Biochemist: The target is a lactate/malate dehydrogenase C-terminal domain-containing protein from Eubacteriales.

Target sequence: MIGSGTVLDTARLKERLGEHLEVDSRSVHAFIVGEHGDSEIAAWSSANVSGIPLHDFCEMRGHHDHEGATSEIAEKVKNSAYEIIQRKGATYYGIAMSVKRICEAIIRDERSILPISTMMDGEYGIKDVVLSMPSIVGAEGFISKIPISLSEDEIKALHKSAETLKSVLEEALE

Starting minibinder sequence: SKEERIAMMTKALRKEADILLNFAKPFMFELAGETDLSEAEKDALAQRLIRAFRNMLQGQIDARVAAMYAD

Backbone model:
Amino acid sequence: MIGSGTVLDTARLKERLGEHLEVDSRSVHAFIVGEHGDSEIAAWSSANVSGIPLHDFCEMRGHHDHEGATSEIAEKVKNSAYEIIQRKGATYYGIAMSVKRICEAIIRDERSILPISTMMDGEYGIKDVVLSMPSIVGAEGFISKIPISLSEDEIKALHKSAETLKSVLEEALE
Amino acid sequence: SKEERIAMMTKALRKEADILLNFAKPFMFELAGETDLSEAEKDALAQRLIRAFRNMLQGQIDARVAAMYAD
């Protein structure tokens, strides 16, 4: 999918985390990476609020079931995409929201870090596949990729997503 | 042939990019309109944004084409 990346899903993730933690979503640093859809990965291990790792911040706010809460939030983000699609032209709505956010970053020369589809060139041991990755976006458009830290389990999930994409592509080219 | 399938998929990617670019143009003009610039400067800004967005989409097309030729 051209241009959409995981910008919208990332915004939804941050919004739900903000609601859960009772802080503004703009203070939450979290990304969804990889392929948009069922194989997308929430990068929990690098997620933080004011530099405090998400798990530690959840404990500070009185939320002691970190794994249960993060799993539920990730599922709700995926389900929100399906609900929007079913409602009315949700494909165009999701595309419009992602395009608008990217346009804002360009016009304001924000140099914000947004999860954009980009060619993998060895990051996490993955290459020759297009995945959504945090990237600096400013007046020039795409500036550079930022390979955030991922846990071993998150890297394994990203590899599975990459292998699935490569298999689909190989089948389509046969 | 594989080459024919790559060409067809590349054409589909270009068509998708054109649809997205046309969808983005009203947002570029709306965002430029939110500035204190003159009307001529707003138009120039919108055109620069359209170019930057087109270039980003072209980069994504180029990456996907490269992946089709990869192992």

Structural biologist: All the structures and effects here are model predictions, untested by experiment.

Biochemist: Is this binder improved by Q60T?

Structural biologist: It appears not; predicted binding is far worse. Gln60, in the binder's second helix, hydrogen-bonds to the backbone of target Gly3. With threonine, the candidate cannot be placed reliably on the target. The shorter, branched side chain probably cannot reach that backbone. The start remains the running best.

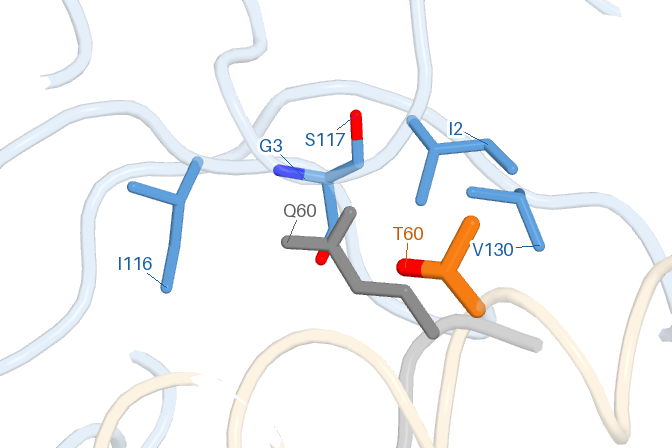
Q60T near target Ile2, Gly3 and Ser117, with the old side chain gray, the new one orange and target residues blue. Throughout, dashed lines are the polar contacts of just the one model drawn; some don't hold up in repeat predictions, and the text doesn't count them.

Biochemist: Is A63W likely to harm binding?

Structural biologist: Yes, it is predicted to be harmful. Ala63, also in the second helix, rests against target Met119, while the tryptophan candidate has no dependable bound structure. A bulky indole may not fit where a methyl group does. Alanine stays.

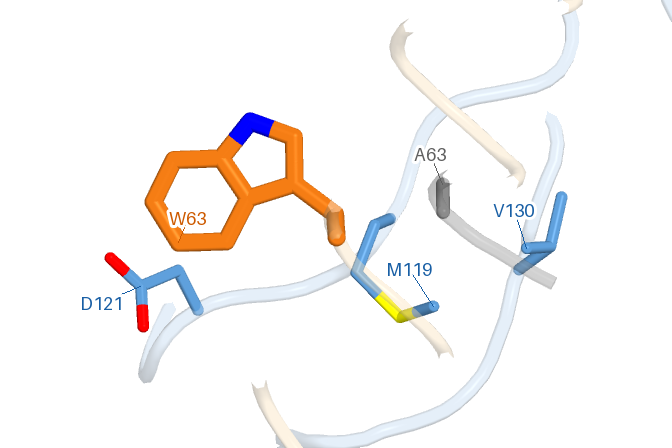
A63W beside target Met119, Asp121 and Val130.

Biochemist: Does F23I weaken or strengthen the binder's grip?

Structural biologist: It strengthens the predicted grip. Phe23, in the binder's first helix, touches target Ala96. Isoleucine keeps that contact and adds target Tyr92 and Val99. Its branched shape seems to fit this hydrophobic stretch of helix better than a flat ring, despite being smaller. This candidate becomes the running best.

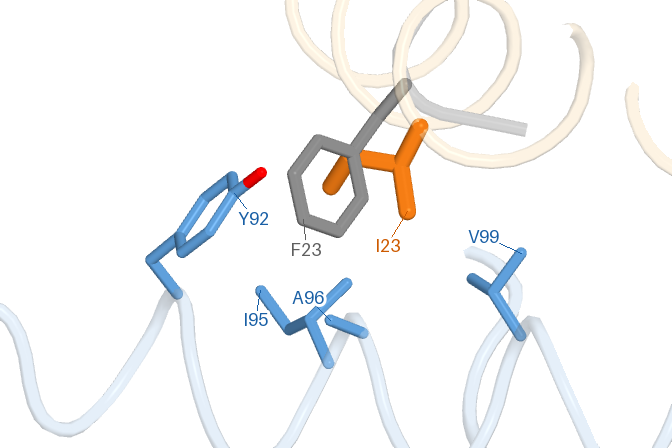
F23I with target Tyr92, Ile95, Ala96 and Val99.

Biochemist: True or false: adding Q60N makes the running best a weaker binder.

Structural biologist: True, it is predicted to become far weaker. Binder Gln60 here lies against target Ile2 as well as bonding to the Gly3 backbone, and with asparagine no trustworthy complex emerges. Asparagine keeps the amide but is one methylene shorter, which suggests that reach matters as well as polarity. Gln60 is kept.

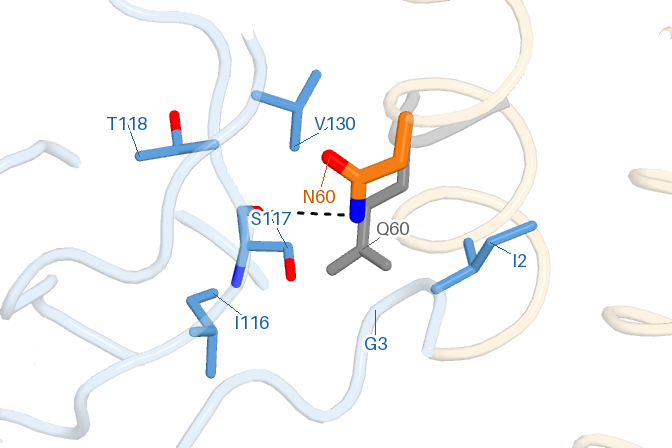
Q60N near target Ile2, Gly3, Ile116 and Ser117.

Biochemist: Would F27D compromise the binder's hold?

Structural biologist: Yes, the modelled hold suffers badly. Phe27, in the first helix, lies across target Ala96, Lys100 and Cys103; with aspartate, the binder's placement is uncertain. A nearby lysine might seem to invite an acid, but aspartate removes a broad nonpolar surface and probably puts charge where it is poorly solvated. Phe27 stays.

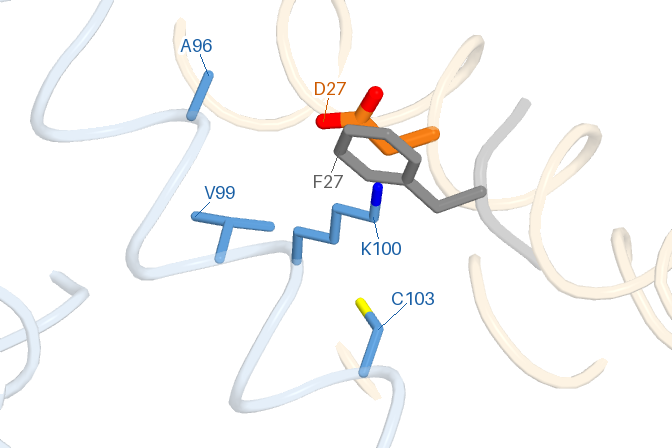
F27D with target Ala96, Val99, Lys100 and Cys103.

Biochemist: Is the effect of M28F on affinity positive, negative or null?

Structural biologist: Strongly negative, by prediction. Met28, in the first helix, nestles against target Cys103 and Ile106, and the phenylalanine candidate finds no convincing bound arrangement. Both residues are hydrophobic, so shape is the likely problem: methionine can bend into a space that a rigid ring cannot. The replacement is dropped.

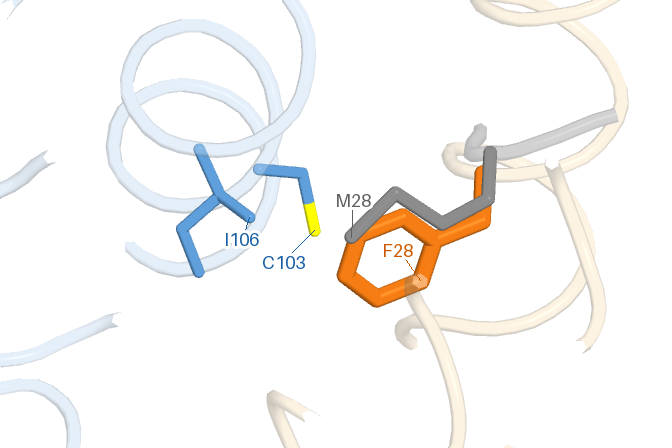
M28F beside target Cys103 and Ile106.

Biochemist: Is the binder improved by K2R?

Structural biologist: It appears so; predicted binding improves. Lys2, at the start of the first helix, touches target Leu173. Arginine preserves that contact and forms a salt bridge with target Glu170. The pairing may help in this particular sequence, although its presence alone doesn't establish the cause. The running best now carries K2R+F23I.

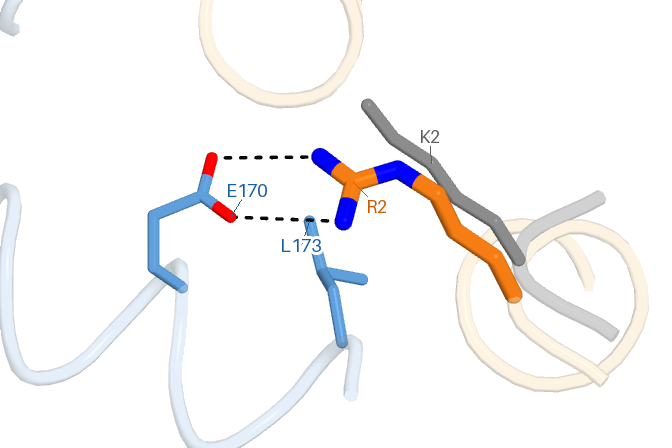
K2R with target Glu170 and Leu173.

Biochemist: Is L13M likely to be harmful?

Structural biologist: Yes, binding is expected to worsen. Leu13, in the first helix, meets both Met1 and Ile2 of the target, whereas methionine retains only Ile2. Branched leucine may fill the space beside this target loop more snugly. Leu13 is retained.

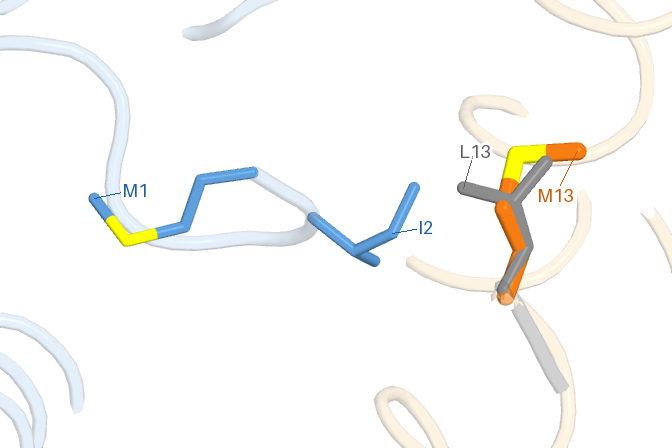
L13M next to target Met1 and Ile2.

Biochemist: Does F27R strengthen the grip or weaken it?

Structural biologist: It greatly weakens the computed grip. Arginine still lies along target Lys100 but gives up the ring's contacts with Ala96 and Cys103. Elsewhere, binder Arg2, Leu13 and Met28 lose touch with target Leu173, Met1 and Ile106, respectively, while binder Glu16 and Gln60 gain contact with target Ile2. Repulsion from Lys100 may contribute, but since aspartate also fares badly, the simpler inference is that this site needs a nonpolar group. The running best is unchanged.

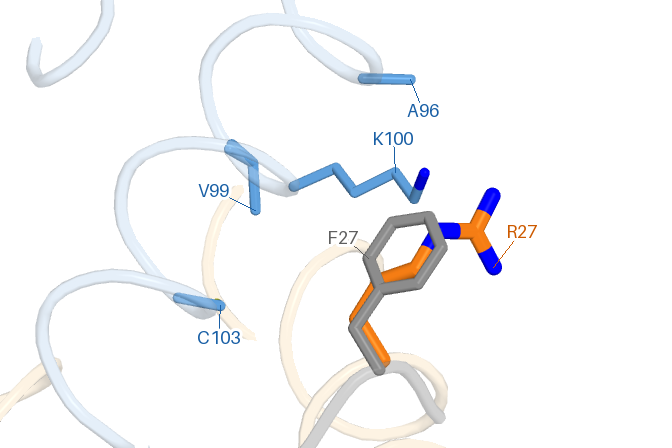
F27R with target Ala96, Val99, Lys100 and Cys103.

Biochemist: True or false: R64A makes this a weaker binder.

Structural biologist: True, far weaker in the prediction. Arg64, in the second helix, hydrogen-bonds to the backbone of target Met1 and leans on Met1 and Val130. The alanine candidate has no reliable placement. A methyl group offers neither arginine's polar tip nor its long stem, so both roles are presumably lost. Arg64 stays.

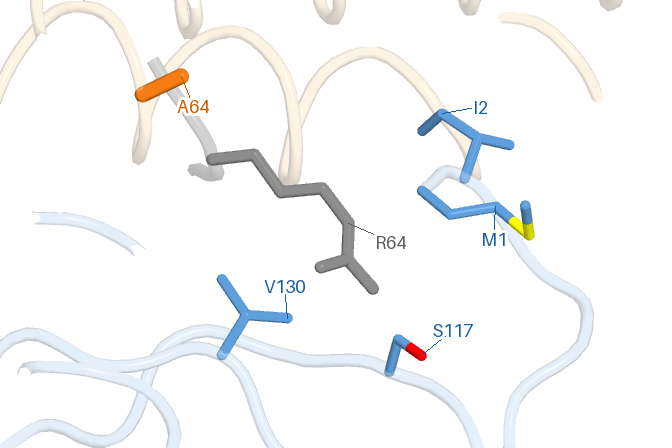
R64A, with the variant laid onto the earlier design's pose, near target Met1, Ile2, Ser117 and Val130.

Biochemist: Would L49G compromise the hold on the target?

Structural biologist: Unlikely; the hold is predicted to tighten. Leu49, in the second helix, sits against target Ile106 and Ile107, which glycine only grazes. However, binder Ala52 now reaches Ile106, and binder Met28 reaches Ile107. Binder Glu16 also gains contact with target Ile2, while binder Leu13 loses target Met1. Glycine usually costs helix stability, but removing bulk here may let its neighbours settle closer. The running best becomes K2R+F23I+L49G.

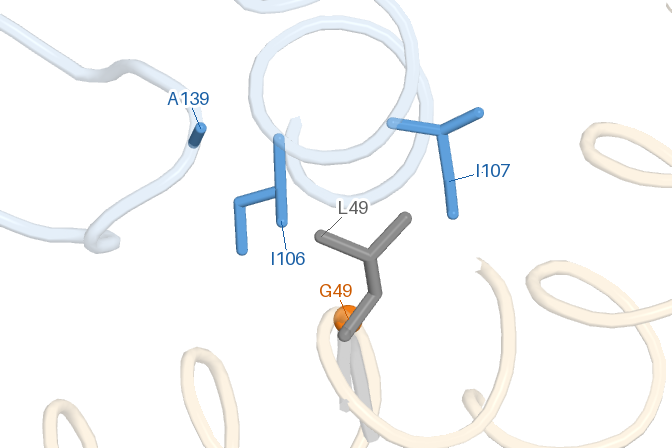
L49G beside target Ile106, Ile107 and Ala139.

Biochemist: Is the effect of D71Q on affinity positive, negative or null?

Structural biologist: Essentially null, as computed. Asp71, in the loop that ends the binder, has no lasting contact with the target. Glutamine reaches target Lys166, Leu169 and Leu173, and binder Gln60 gains a hydrogen bond to the backbone of target Ser117. Meanwhile, binder Met9 loses target Leu169 and binder Arg64 loses target Ile2. The changes may cancel, or a mobile chain end may contribute little. Asp71 is kept.

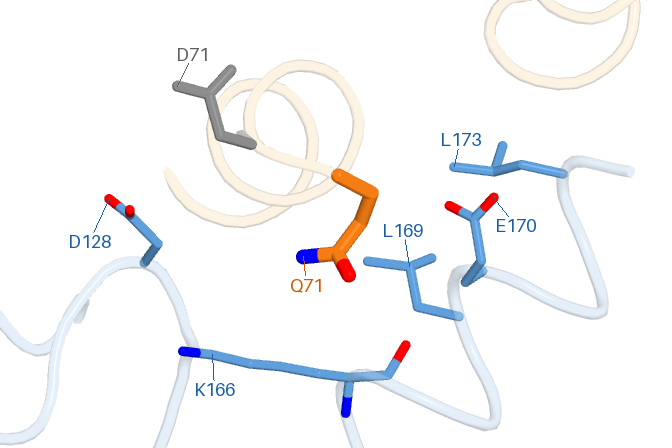
D71Q, with the old binder laid onto the new pose, near target Lys166, Leu169 and Leu173.

Biochemist: Is the running best improved by the reversal R2K?

Structural biologist: It appears not; predicted binding hardly changes. Lysine keeps target Leu173 but loses the salt bridge to Glu170. Binder Gln60 again gains the bond to target Ser117, and binder Met9 loses target Leu169. So the bridge seems dispensable in this sequence, and the contacts don't settle why arginine helps in the earlier one. Arg2 remains.

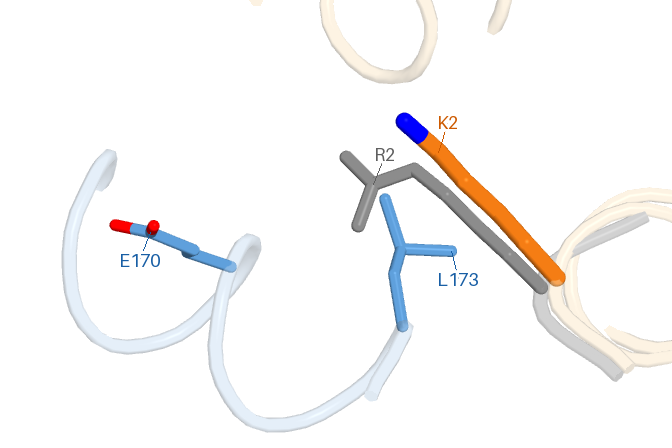
R2K with target Glu170 and Leu173.

Biochemist: Is R5M likely to harm binding?

Structural biologist: No, it is predicted to be neutral. Arg5, in the first helix, touches target Leu173 and Glu174 and hydrogen-bonds to the latter's backbone. Methionine keeps only Leu173. Binder Gln60 picks up the bond to target Ser117, while binder Met9 and Arg64 part from target Leu169 and Ile2, respectively. A bond to the very end of the target chain may be worth little. Arg5 stays.

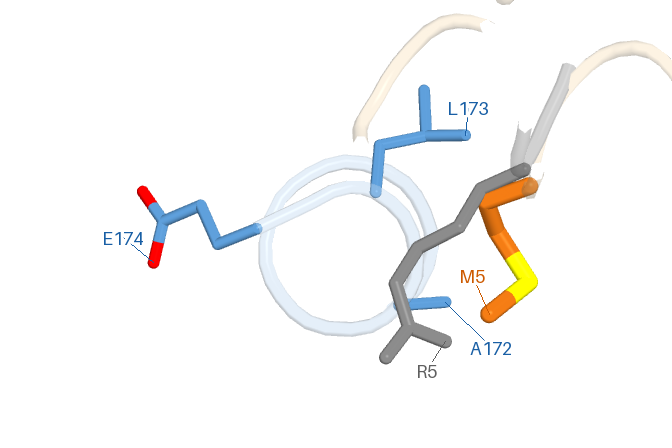
R5M beside target Ala172, Leu173 and Glu174.

Biochemist: Does A70R weaken or strengthen the grip?

Structural biologist: Neither; the modelled grip is essentially unchanged. Ala70, in the binder's terminal loop, touches target Asp128, and arginine adds a salt bridge to that contact. Binder Gln60 gains the bond to target Ser117, and binder Arg64 loses target Ile2. The new attraction may only repay the cost of displacing water and ordering a flexible side chain. The replacement is not carried forward.

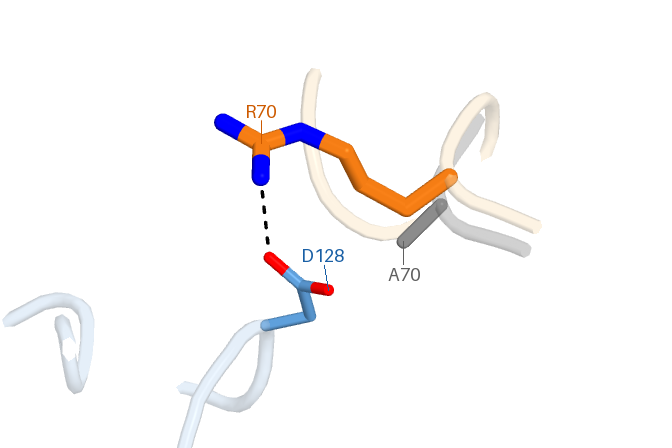
A70R next to target Asp128.

Biochemist: True or false: R2V makes the binder weaker.

Structural biologist: False; its predicted binding barely shifts. Valine cannot form the salt bridge with target Glu170 and only brushes Leu173, and binder Met9 loses target Leu169. Together with R2K, this suggests that position 2 now needs neither charge nor length. The running best keeps arginine.

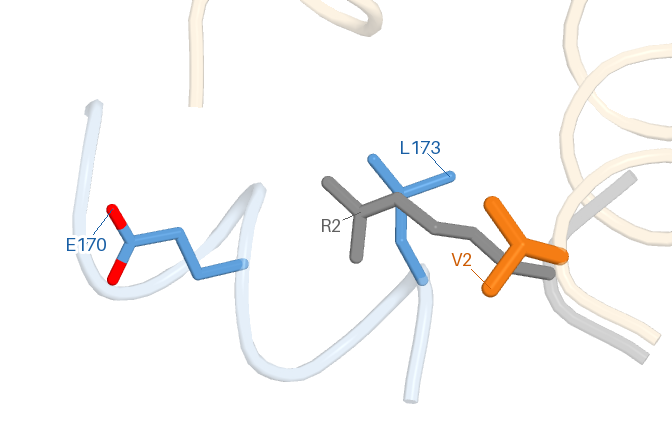
R2V with target Glu170 and Leu173.

Biochemist: Would F29Y compromise the binder's hold?

Structural biologist: Unlikely; the hold is expected to stay about the same. Neither phenylalanine nor tyrosine at this first-helix position makes persistent contact with the target, so the added hydroxyl probably has little to act on. The bond from binder Gln60 to target Ser117 appears here too, again without an overall gain. Phe29 stays.

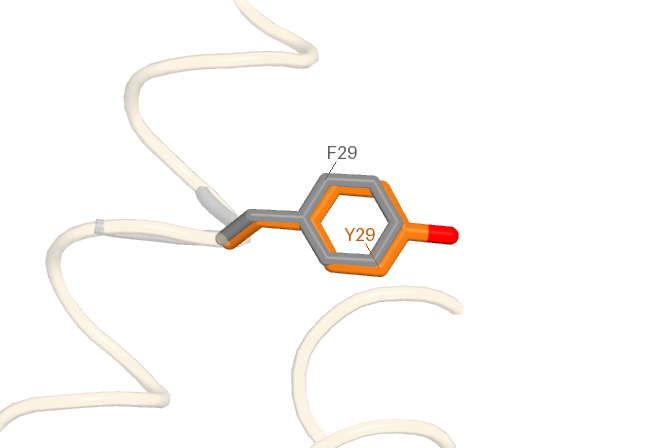
F29Y, with no target residue close enough to be drawn.

Biochemist: Which candidate is best overall?

Structural biologist: The one carrying K2R+F23I+L49G. It is predicted to bind far better than the start, and its interface is modelled with confidence.

Final sequence: SREERIAMMTKALRKEADILLNIAKPFMFELAGETDLSEAEKDALAQRGIRAFRNMLQGQIDARVAAMYAD

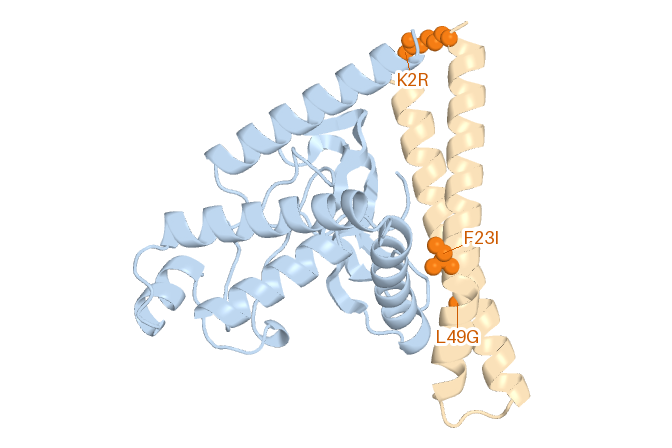
The whole final complex, with the target pale blue, the binder pale orange and the side chains that differ from the start as orange spheres.

Biochemist: What does this target want from a binder?

Structural biologist: The predictions favor well-fitted nonpolar side chains along the target's helical surface from Tyr92 to Ile107. On the binder, that means branched isoleucine at 23, phenylalanine at 27 and flexible methionine at 28, with glycine preferred to leucine at 49. Binder Leu31, Leu45, Ala52, Phe53 and Met56 complete that face, though no replacement probes them.

They also favor long hydrogen-bonding side chains that reach the backbone of the target loop from Met1 to Gly3, namely binder Gln60 and Arg64. Leucine is preferred to methionine at binder position 13, and a small alanine suits 63, against target Met119. Near the binder's ends, positions 2, 5, 70 and 71 tolerate the replacements made in the final sequence, and extra contacts at 70 and 71 bring no predicted gain.

The changes to avoid, by these predictions, are charge of either sign at 27, bulky rings at 28 or 63, and shorter side chains at 60 or 64.